The target is the ribonuclease P protein component from Syntrophothermus, possibly just one domain of it: MLKSDQRLRKRKDFEKVYSKGKKVFGRYLILYVGENAAGKNRYGIVASKKVGKAVIRNKSRRRVREVARTLDSKLRQGYDVIVIVKPLCREADFASVKSDYERLLKRSKLLK

The binder is a nanobody, numbered sequentially along the chain shown, and it starts as: EVQLVESGGGLVQAGGSLRLSCVASGIGPNLEFMAWYRQPPGNERDWVATILIELLLYADSVKGRFTVSRDNAKNTLYLQMNSLEPEDTATYYCWDIEDAIWGQGTLVTVSS

This is the structural model for those sequences.
Amino acid sequence: MLKSDQRLRKRKDFEKVYSKGKKVFGRYLILYVGENAAGKNRYGIVASKKVGKAVIRNKSRRRVREVARTLDSKLRQGYDVIVIVKPLCREADFASVKSDYERLLKRSKLLK
Amino acid sequence: EVQLVESGGGLVQAGGSLRLSCVASGIGPNLEFMAWYRQPPGNERDWVATILIELLLYADSVKGRFTVSRDNAKNTLYLQMNSLEPEDTATYYCWDIEDAIWGQGTLVTVSS
Repeated sequence: MLKSDQRLRKRKDFEKVYSKGKKVFGRYLILYVGENAAGKNRYGIVASKKVGKAVIRNKSRRRVREVARTLDSKLRQGYDVIVIVKPLCREADFASVKSDYERLLKRSKLLK
Repeated sequence: EVQLVESGGGLVQAGGSLRLSCVASGIGPNLEFMAWYRQPPGNERDWVATILIELLLYADSVKGRFTVSRDNAKNTLYLQMNSLEPEDTATYYCWDIEDAIWGQGTLVTVSS
């Protein structure tokens, strides 16, 4: 489970990522990545209604949140990461989502 | 296959207002993840505003003056621009985040 202080919540923090951050596009996910001053990574996970009804969207977000938790220790710290869940993600298993996320982390240079 | 067409640009005096429109067409447009960018003459594209589902995000330079909204029945994204300044002169583009598609742009010129 991601800790409370690893959740990106404030509107102004999202705005910083969009203003100065890097965007990378994957099969299942889109990442927006920007530096922060908190010294640790924070994650905002967003899924559109195209992913499905609430139950499906919540399952998809939960899977992505678990993937992010498992990889956090392998990342450089001090970044805010917005993860947009694409509709195809609802059909993907955990390993496929994790592989996609790892590729995007490499492109955004967050992997140690 | 999503296509985006911006309109509503033109010449306006400082202090004036304009409303830009971005009409989305094609298979399955979704206005939940949309953004406005602008490119001042001779400069790079700058982020202006983003919609993430219900979350509305703005660049500091436009807060309090610009409002983004959408009409899902018309598949149209709007940018209401008030209290325009000469520094707002730019070509304005809408951006579909999920499909990675730019519109063609609409020119806004603000004279002093």

Nobody has measured binding here; every structure and every effect I describe is the output of a prediction model.

## Round 1: Glu32Lys

Under Glu32Lys, binding to the target is predicted to be worse. The working design stays as it is. Residue 32 sits in CDR1, the first binding loop. In the working design, the Glu32 side chain hydrogen-bonds to the backbone of the target's Lys49 and packs against Ser48 and Lys49. With lysine there, the model no longer places the binder with any confidence, so there are no new contacts to read. A likely reason is charge: the change puts a positive side chain beside a target lysine.

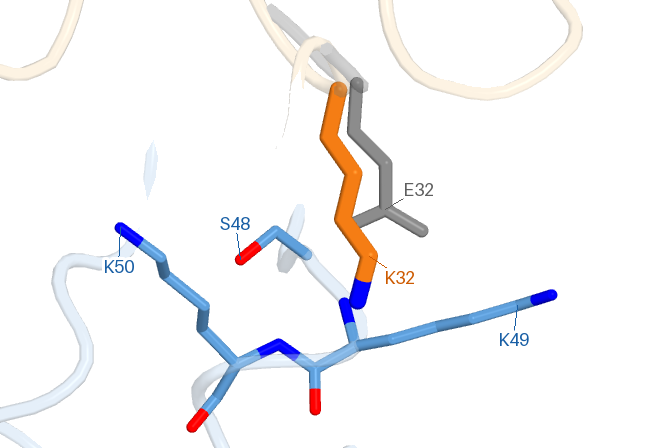
Glu32Lys in close-up, with the old side chain in gray, the new one in orange and the target's Ser48, Lys49 and Lys50 in blue. Only one of the repeated predictions is pictured each time, with dashes for its possible hydrogen bonds; the text follows the consensus of the predictions, so the two can differ.

## Round 2: Gly28Thr/Leu56Tyr/Ile97Tyr

Next comes the Gly28Thr/Leu56Tyr/Ile97Tyr variant, one change in each binding loop. The predicted verdict: an impaired binder, and none of the three is kept. Before the changes, Gly28 in CDR1 makes a backbone hydrogen bond to the target's Lys50, Leu56 in CDR2 lightly grazes Arg11 and Glu15, and Ile97 in CDR3 packs against Tyr32. Afterwards the pose is too uncertain to say what replaces them. All three side chains grow, so crowding is possible, but the round can't tell us which one matters.

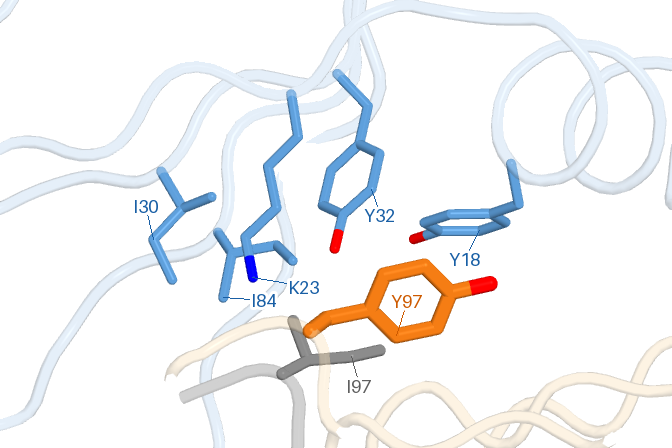
Ile97Tyr in close-up, with the target's Tyr18, Lys23, Ile30, Tyr32 and Ile84.

## Round 3: Phe33Tyr/Tyr58Asn/Trp95Gly

With Phe33Tyr/Tyr58Asn/Trp95Gly introduced, the predicted affinity of the binder for the target falls. We go back to the working design. There, Phe33 in CDR1 packs against the target's Val46, Ala47, Ser48 and Ile84. Tyr58 in CDR2 hydrogen-bonds to Glu15 through its backbone, and Trp95 in CDR3 packs on Phe25. The variant has no reliable pose. Trp95Gly removes a whole aromatic side chain from against Phe25, which plausibly hurts, but the three changes arrive together and the blame can't be divided.

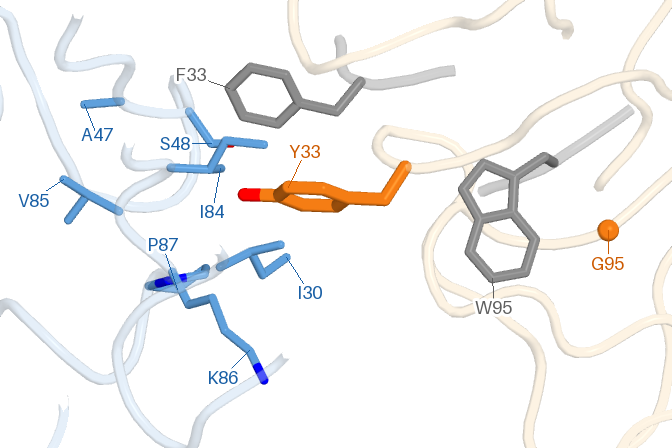
Phe33Tyr and Trp95Gly in close-up, with target residues including Ala47, Ser48, Ile84 and Lys86.

## Round 4: Ile97Arg

Applied to the working design, Ile97Arg is predicted to disfavor binding, and it is dropped. This time position 97 in CDR3 changes alone. Ile97 rests against the target's Tyr32; once arginine replaces it, the model loses confidence in the arrangement. My inference is again about charge: the target's surface here is rich in lysine and arginine, and a positive side chain is a poor match for it.

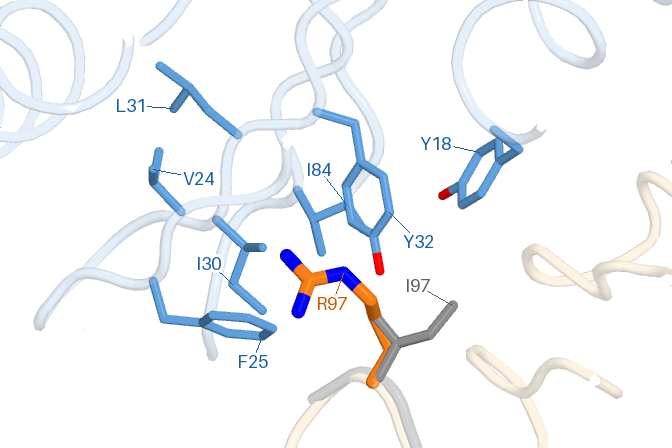
Ile97Arg in close-up, with target residues including Tyr18, Phe25, Tyr32 and Ile84.

## Round 5: Phe33Tyr/Ile53Leu/Tyr58Gly

Here is the computed comparison of Phe33Tyr/Ile53Leu/Tyr58Gly with the working design: negative for binding. Nothing carries forward. We have met positions 33 and 58 already: Phe33 packs into the stretch from Val46 to Ser48 and on Ile84, and Tyr58 offers its backbone to Glu15. The newcomer, Ile53 in CDR2, packs on the target's Val46. No trustworthy pose comes back, so the contacts don't show which change does the damage. Ile53Leu is the mildest swap on paper, one nonpolar side chain for another of the same size, but that doesn't clear it.

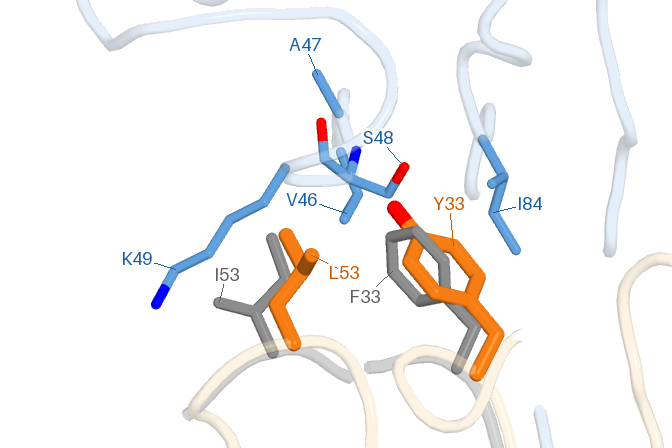
Phe33Tyr and Ile53Leu in close-up, with the target's Val46, Ala47, Ser48, Lys49 and Ile84.

## Round 6: Glu98Lys

Under Glu98Lys, predicted binding to the target is worse, and the working design stands. Glu98 is in CDR3, where it hydrogen-bonds to the target's Ser48. The lysine version gives no dependable pose. As at position 32, an acid becomes a base close to target lysines, so charge repulsion is a reasonable guess.

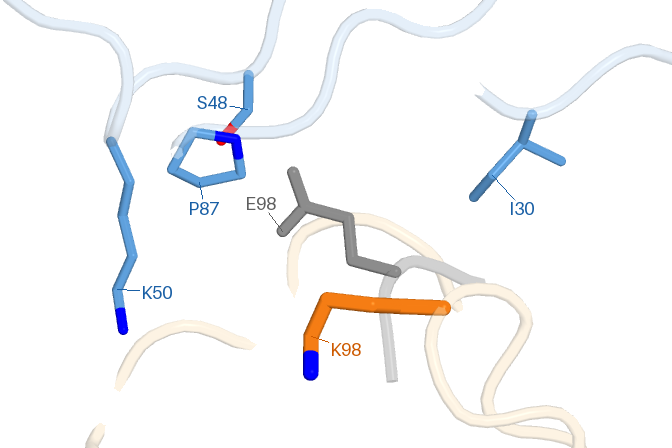
Glu98Lys in close-up, with the target's Ile30, Ser48, Lys50 and Pro87.

## Round 7: Trp95Thr/Ile97Lys

Now the entry for the Trp95Thr/Ile97Lys variant, both changes in CDR3. Predicted verdict: impaired binder, so neither is kept. Trp95 packs on the target's Phe25 and Ile97 on Tyr32, and neither contact can be followed into the variant, whose pose is unclear. Lysine at 97 repeats the positive charge of round 4, which fits the result. Threonine also gives up the aromatic ring at 95, and its share can't be separated.

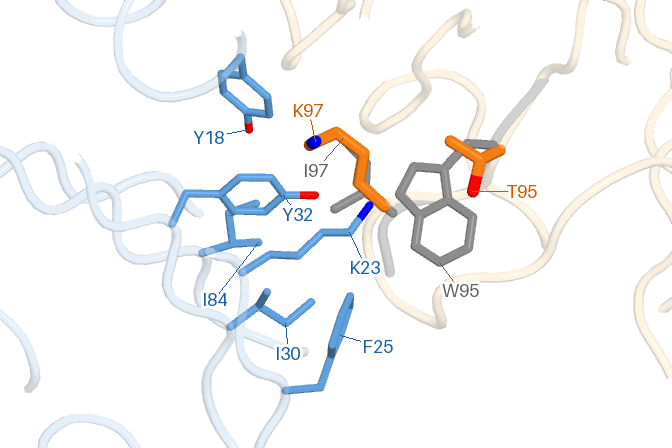
Trp95Thr and Ile97Lys in close-up, with target residues including Phe25, Tyr32 and Ile84.

## Round 8: Glu32Gly/Tyr58Arg/Ala100Glu

With Glu32Gly/Tyr58Arg/Ala100Glu introduced, the predicted affinity of the binder for the target rises, and by a large margin. All three changes join the working design.

Gly32 gives up the old hydrogen bond and only skims Ser48 and Lys50. Arg58 keeps the backbone hydrogen bond to Glu15. Glu100, in CDR3, still packs on Phe25 as Ala100 did, and adds a salt bridge with the target's Lys86. Elsewhere, the binder's Asp96 now forms a salt bridge with Lys50 and Glu98 packs on Pro87, while Gly28 and Asn30 lose their contacts with Lys50. The new acid-to-lysine pairing is an attractive explanation, but the three changes come as a set and the credit stays shared.

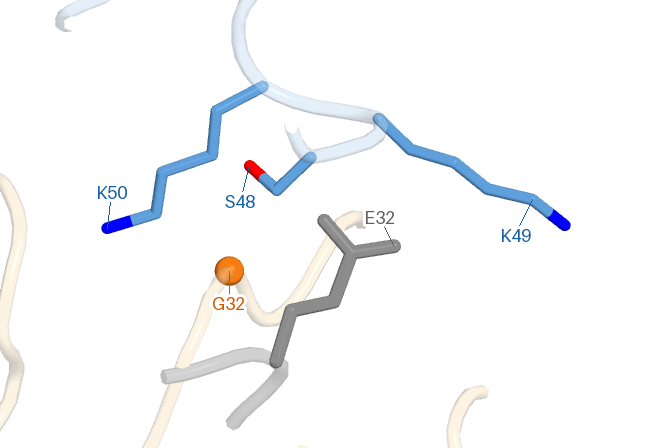
Glu32Gly in close-up, with the target's Ser48, Lys49 and Lys50.

## Round 9: Ile53Pro

Applied to the working design, Ile53Pro is predicted to favor binding, so proline stays at 53. The contacts say little about why. In the updated design Ile53 only brushes the target's Ala47, and Pro53 does the same. The one new feature listed is the binder's Asp60 coming near Glu15, two like charges, which shouldn't help. Proline does stiffen a backbone, and a steadier CDR2 loop may be the benefit, though that is a guess.

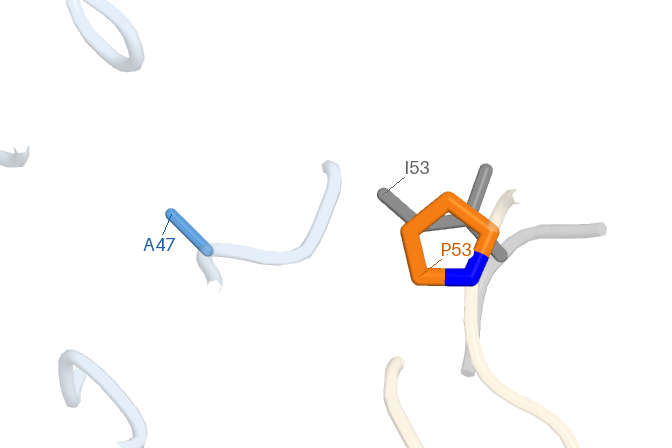
Ile53Pro in close-up, with the target's Ala47.

## Round 10: Leu57Arg

Computed against the working design, Leu57Arg comes out negative for binding, and leucine returns. Leu57, in CDR2, packs against the target's Arg11, Phe14, Glu15 and Tyr18. Arg57 barely reaches Arg11 and instead forms a salt bridge with the binder's own Glu54. Leu52 and Leu55 also lose their packing on Phe14, and Arg58 loses its backbone hydrogen bond to Glu15. The simplest reading is that a nonpolar anchor has been traded for a charge that is satisfied within the binder.

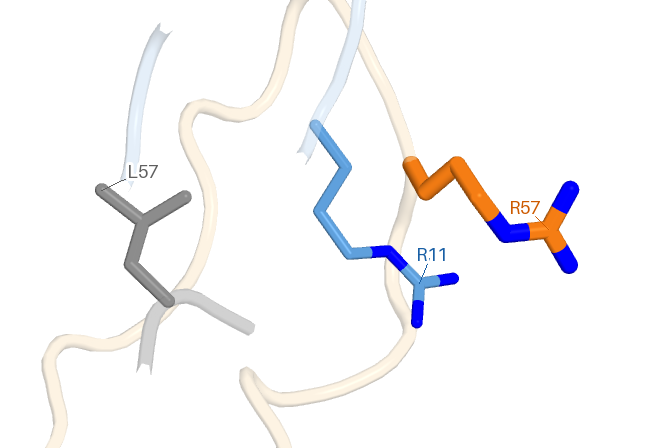
Leu57Arg in close-up, with the target's Arg11.

## Round 11: Arg58Tyr

Under Arg58Tyr, binding to the target is predicted to be essentially unaffected. The working design keeps Arg58. This reverses one of the changes from round 8, and the backbone hydrogen bond to Glu15 is there with either residue. Leu55 picks up packing on Arg11, with no visible payoff. Since the contact comes from the backbone, it makes sense that these two side chains are interchangeable.

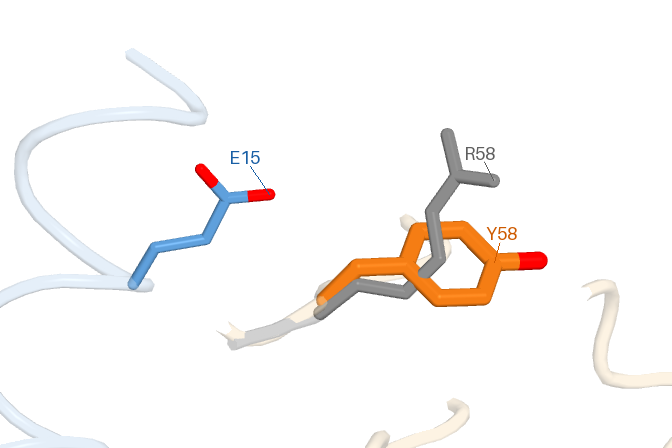
Arg58Tyr in close-up, with the target's Glu15.

## Round 12: Ile97Glu

Next, the entry for the Ile97Glu variant. Predicted verdict: improved binder, and Glu97 is carried forward. In the current pose Ile97 makes only glancing contact with Tyr18, Phe25, Ile30, Tyr32 and Ile84. Glu97 hydrogen-bonds to the target's Tyr32 and packs on both Tyr32 and Ile84. Arginine failed alone at this position, so the sign of the charge probably matters: an acid suits this basic surface better.

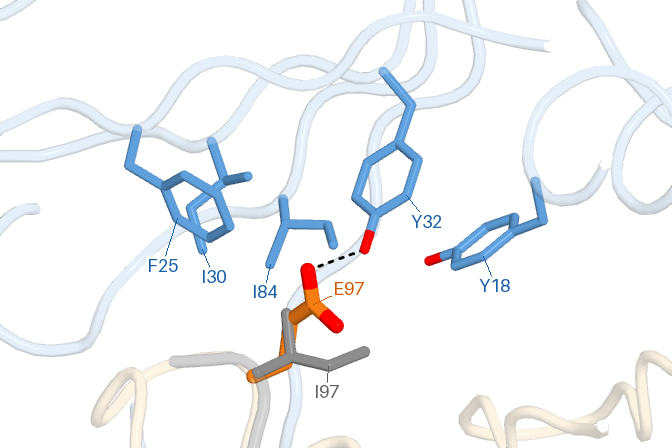
Ile97Glu in close-up, with the target's Tyr18, Phe25, Ile30, Tyr32 and Ile84.

## Round 13: Leu52Tyr

With Leu52Tyr introduced, the predicted affinity of the binder for the target falls sharply, and Leu52 is restored. Yet the new residue looks busy. Leu52, in CDR2, packs on Phe14; Tyr52 packs on Tyr18 and Tyr32 and hydrogen-bonds to Tyr32. Asn30 and Leu55 gain contacts too. Against that, Phe33 loses Ala47, Trp47 loses Glu15, and the binder's Tyr37 loses its hydrogen bond to Lys23. Probably the bulkier side chain disturbs its neighbors. Counting new contacts alone would mislead us.

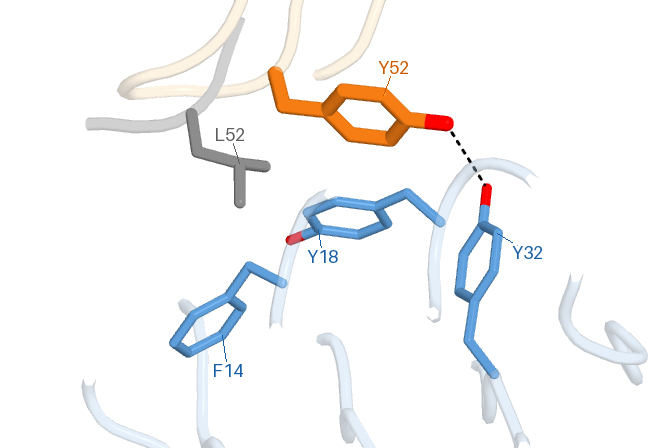
Leu52Tyr in close-up, with the target's Phe14, Tyr18 and Tyr32.

## Round 14: Asp99Gln

Applied to the working design, Asp99Gln is predicted to disfavor binding strongly, and it is rejected. Asp99, in CDR3, forms a salt bridge with the target's Lys50. Gln99 hardly meets that lysine, and Glu98 stops packing on it as well. Leu31 gains a backbone hydrogen bond to Lys50, apparently not enough to compensate. Glutamine is polar but uncharged, so the loss of the ionic pair is the natural suspect.

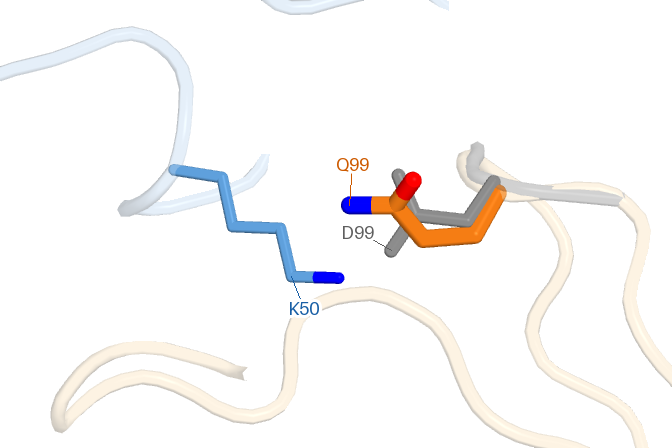
Asp99Gln in close-up, with the target's Lys50.

## Round 15: Asp96Arg

The computed comparison of Asp96Arg with the working design is strongly negative for binding, so Asp96 remains. This CDR3 acid also forms a salt bridge with the target's Lys50. Arginine reverses the charge, and the likely result is repulsion where there was attraction. The model offers no confident placement for the variant.

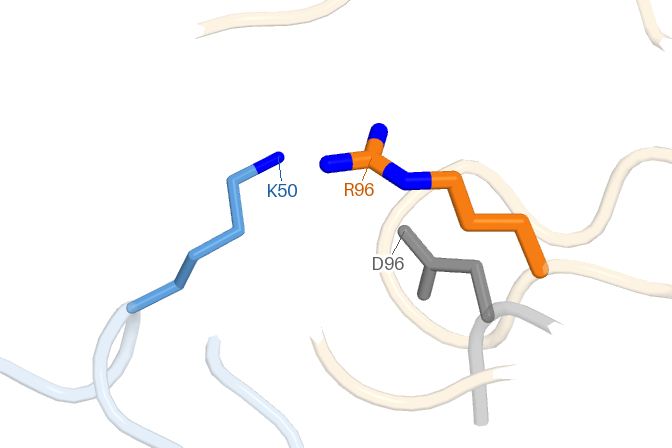
Asp96Arg in close-up, with the target's Lys50.

## Round 16: Phe33Ile/Leu55Met

Under Phe33Ile/Leu55Met, binding to the target is predicted to be better, and both changes are carried forward. Ile33 keeps the packing on Ser48 and Ile84 but gives up Val46 and Ala47. Pro53 now packs on Val46 and Ser48, perhaps filling space the smaller side chain leaves. Met55 holds the same partners as Leu55, Arg11 and Phe14. One less welcome feature is Lys63 sitting near the target's Lys12. The two changes were not tried apart, so they share the gain.

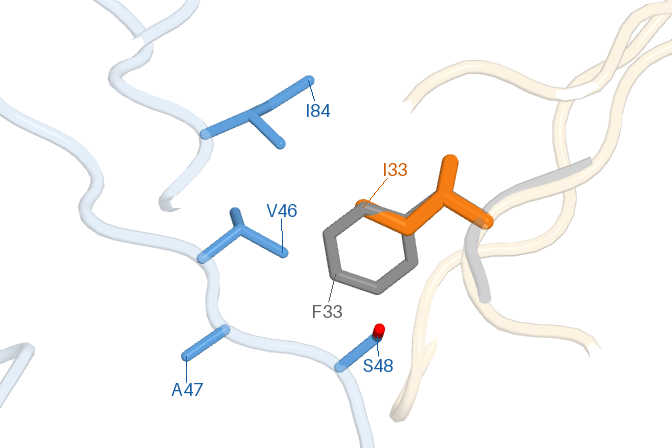
Phe33Ile in close-up, with the target's Val46, Ala47, Ser48 and Ile84.

## Round 17: Leu57His/Arg58Gly/Asp96Val

Last, the entry for the Leu57His/Arg58Gly/Asp96Val variant. Predicted verdict: a badly impaired binder, and none of it is kept. Leu57 packs on Phe14, Glu15 and Tyr18, Arg58 gives its backbone hydrogen bond to Glu15, and Asp96 pairs with Lys50. No credible pose survives. Valine can't form a salt bridge, which fits the loss, but the trio can't be untangled.

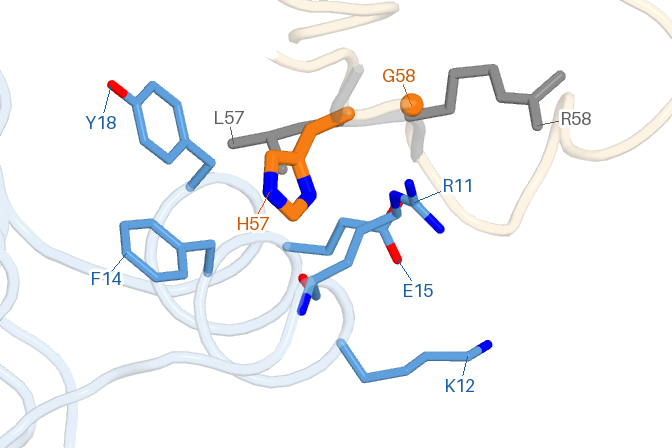
Leu57His and Arg58Gly in close-up, with the target's Arg11, Lys12, Phe14, Glu15 and Tyr18.

## The final design

The best design is therefore the one from round 16, predicted to be far better than the start. It carries Glu32Gly, Phe33Ile, Ile53Pro, Leu55Met, Tyr58Arg, Ile97Glu and Ala100Glu: EVQLVESGGGLVQAGGSLRLSCVASGIGPNLGIMAWYRQPPGNERDWVATILPEMLLRADSVKGRFTVSRDNAKNTLYLQMNSLEPEDTATYYCWDEEDEIWGQGTLVTVSS

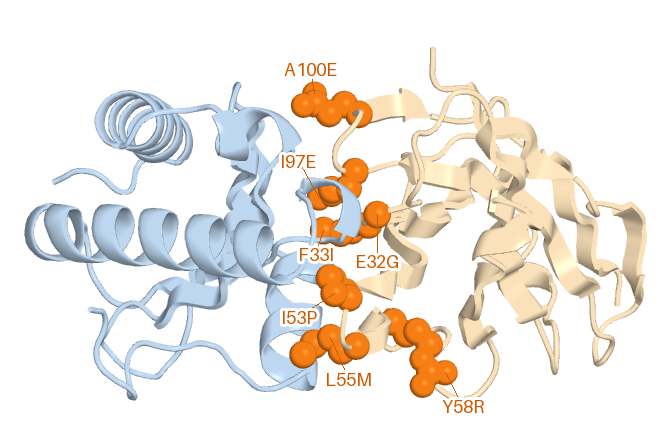
The whole final complex, with the target in pale blue, the binder in pale orange and the side chains that differ from the start as orange spheres.

## What this target wants

The predictions favor an acidic CDR3. Asp96 and Asp99 pair with the target's Lys50, Glu97 reaches Tyr32, and Glu98 reaches Ser48. Glu100 pairs with Lys86, though its benefit was never isolated. Positive charge is what to avoid: it lost alone at 32, 96, 97 and 98.

CDR2 wants nonpolar side chains that fit. Leu52 and Leu57 serve the patch around Phe14 and Tyr18, where a larger tyrosine at 52 or a charged arginine at 57 is predicted to cost binding. Pro53 helps by itself. Met55 and Ile33 are favored as a pair, and tyrosine at 33 appeared only in losing combinations.

Trp95 is best left on Phe25, although its replacements were tested only alongside other changes. Position 58 accepts arginine or tyrosine equally, as its backbone makes the contact with Glu15.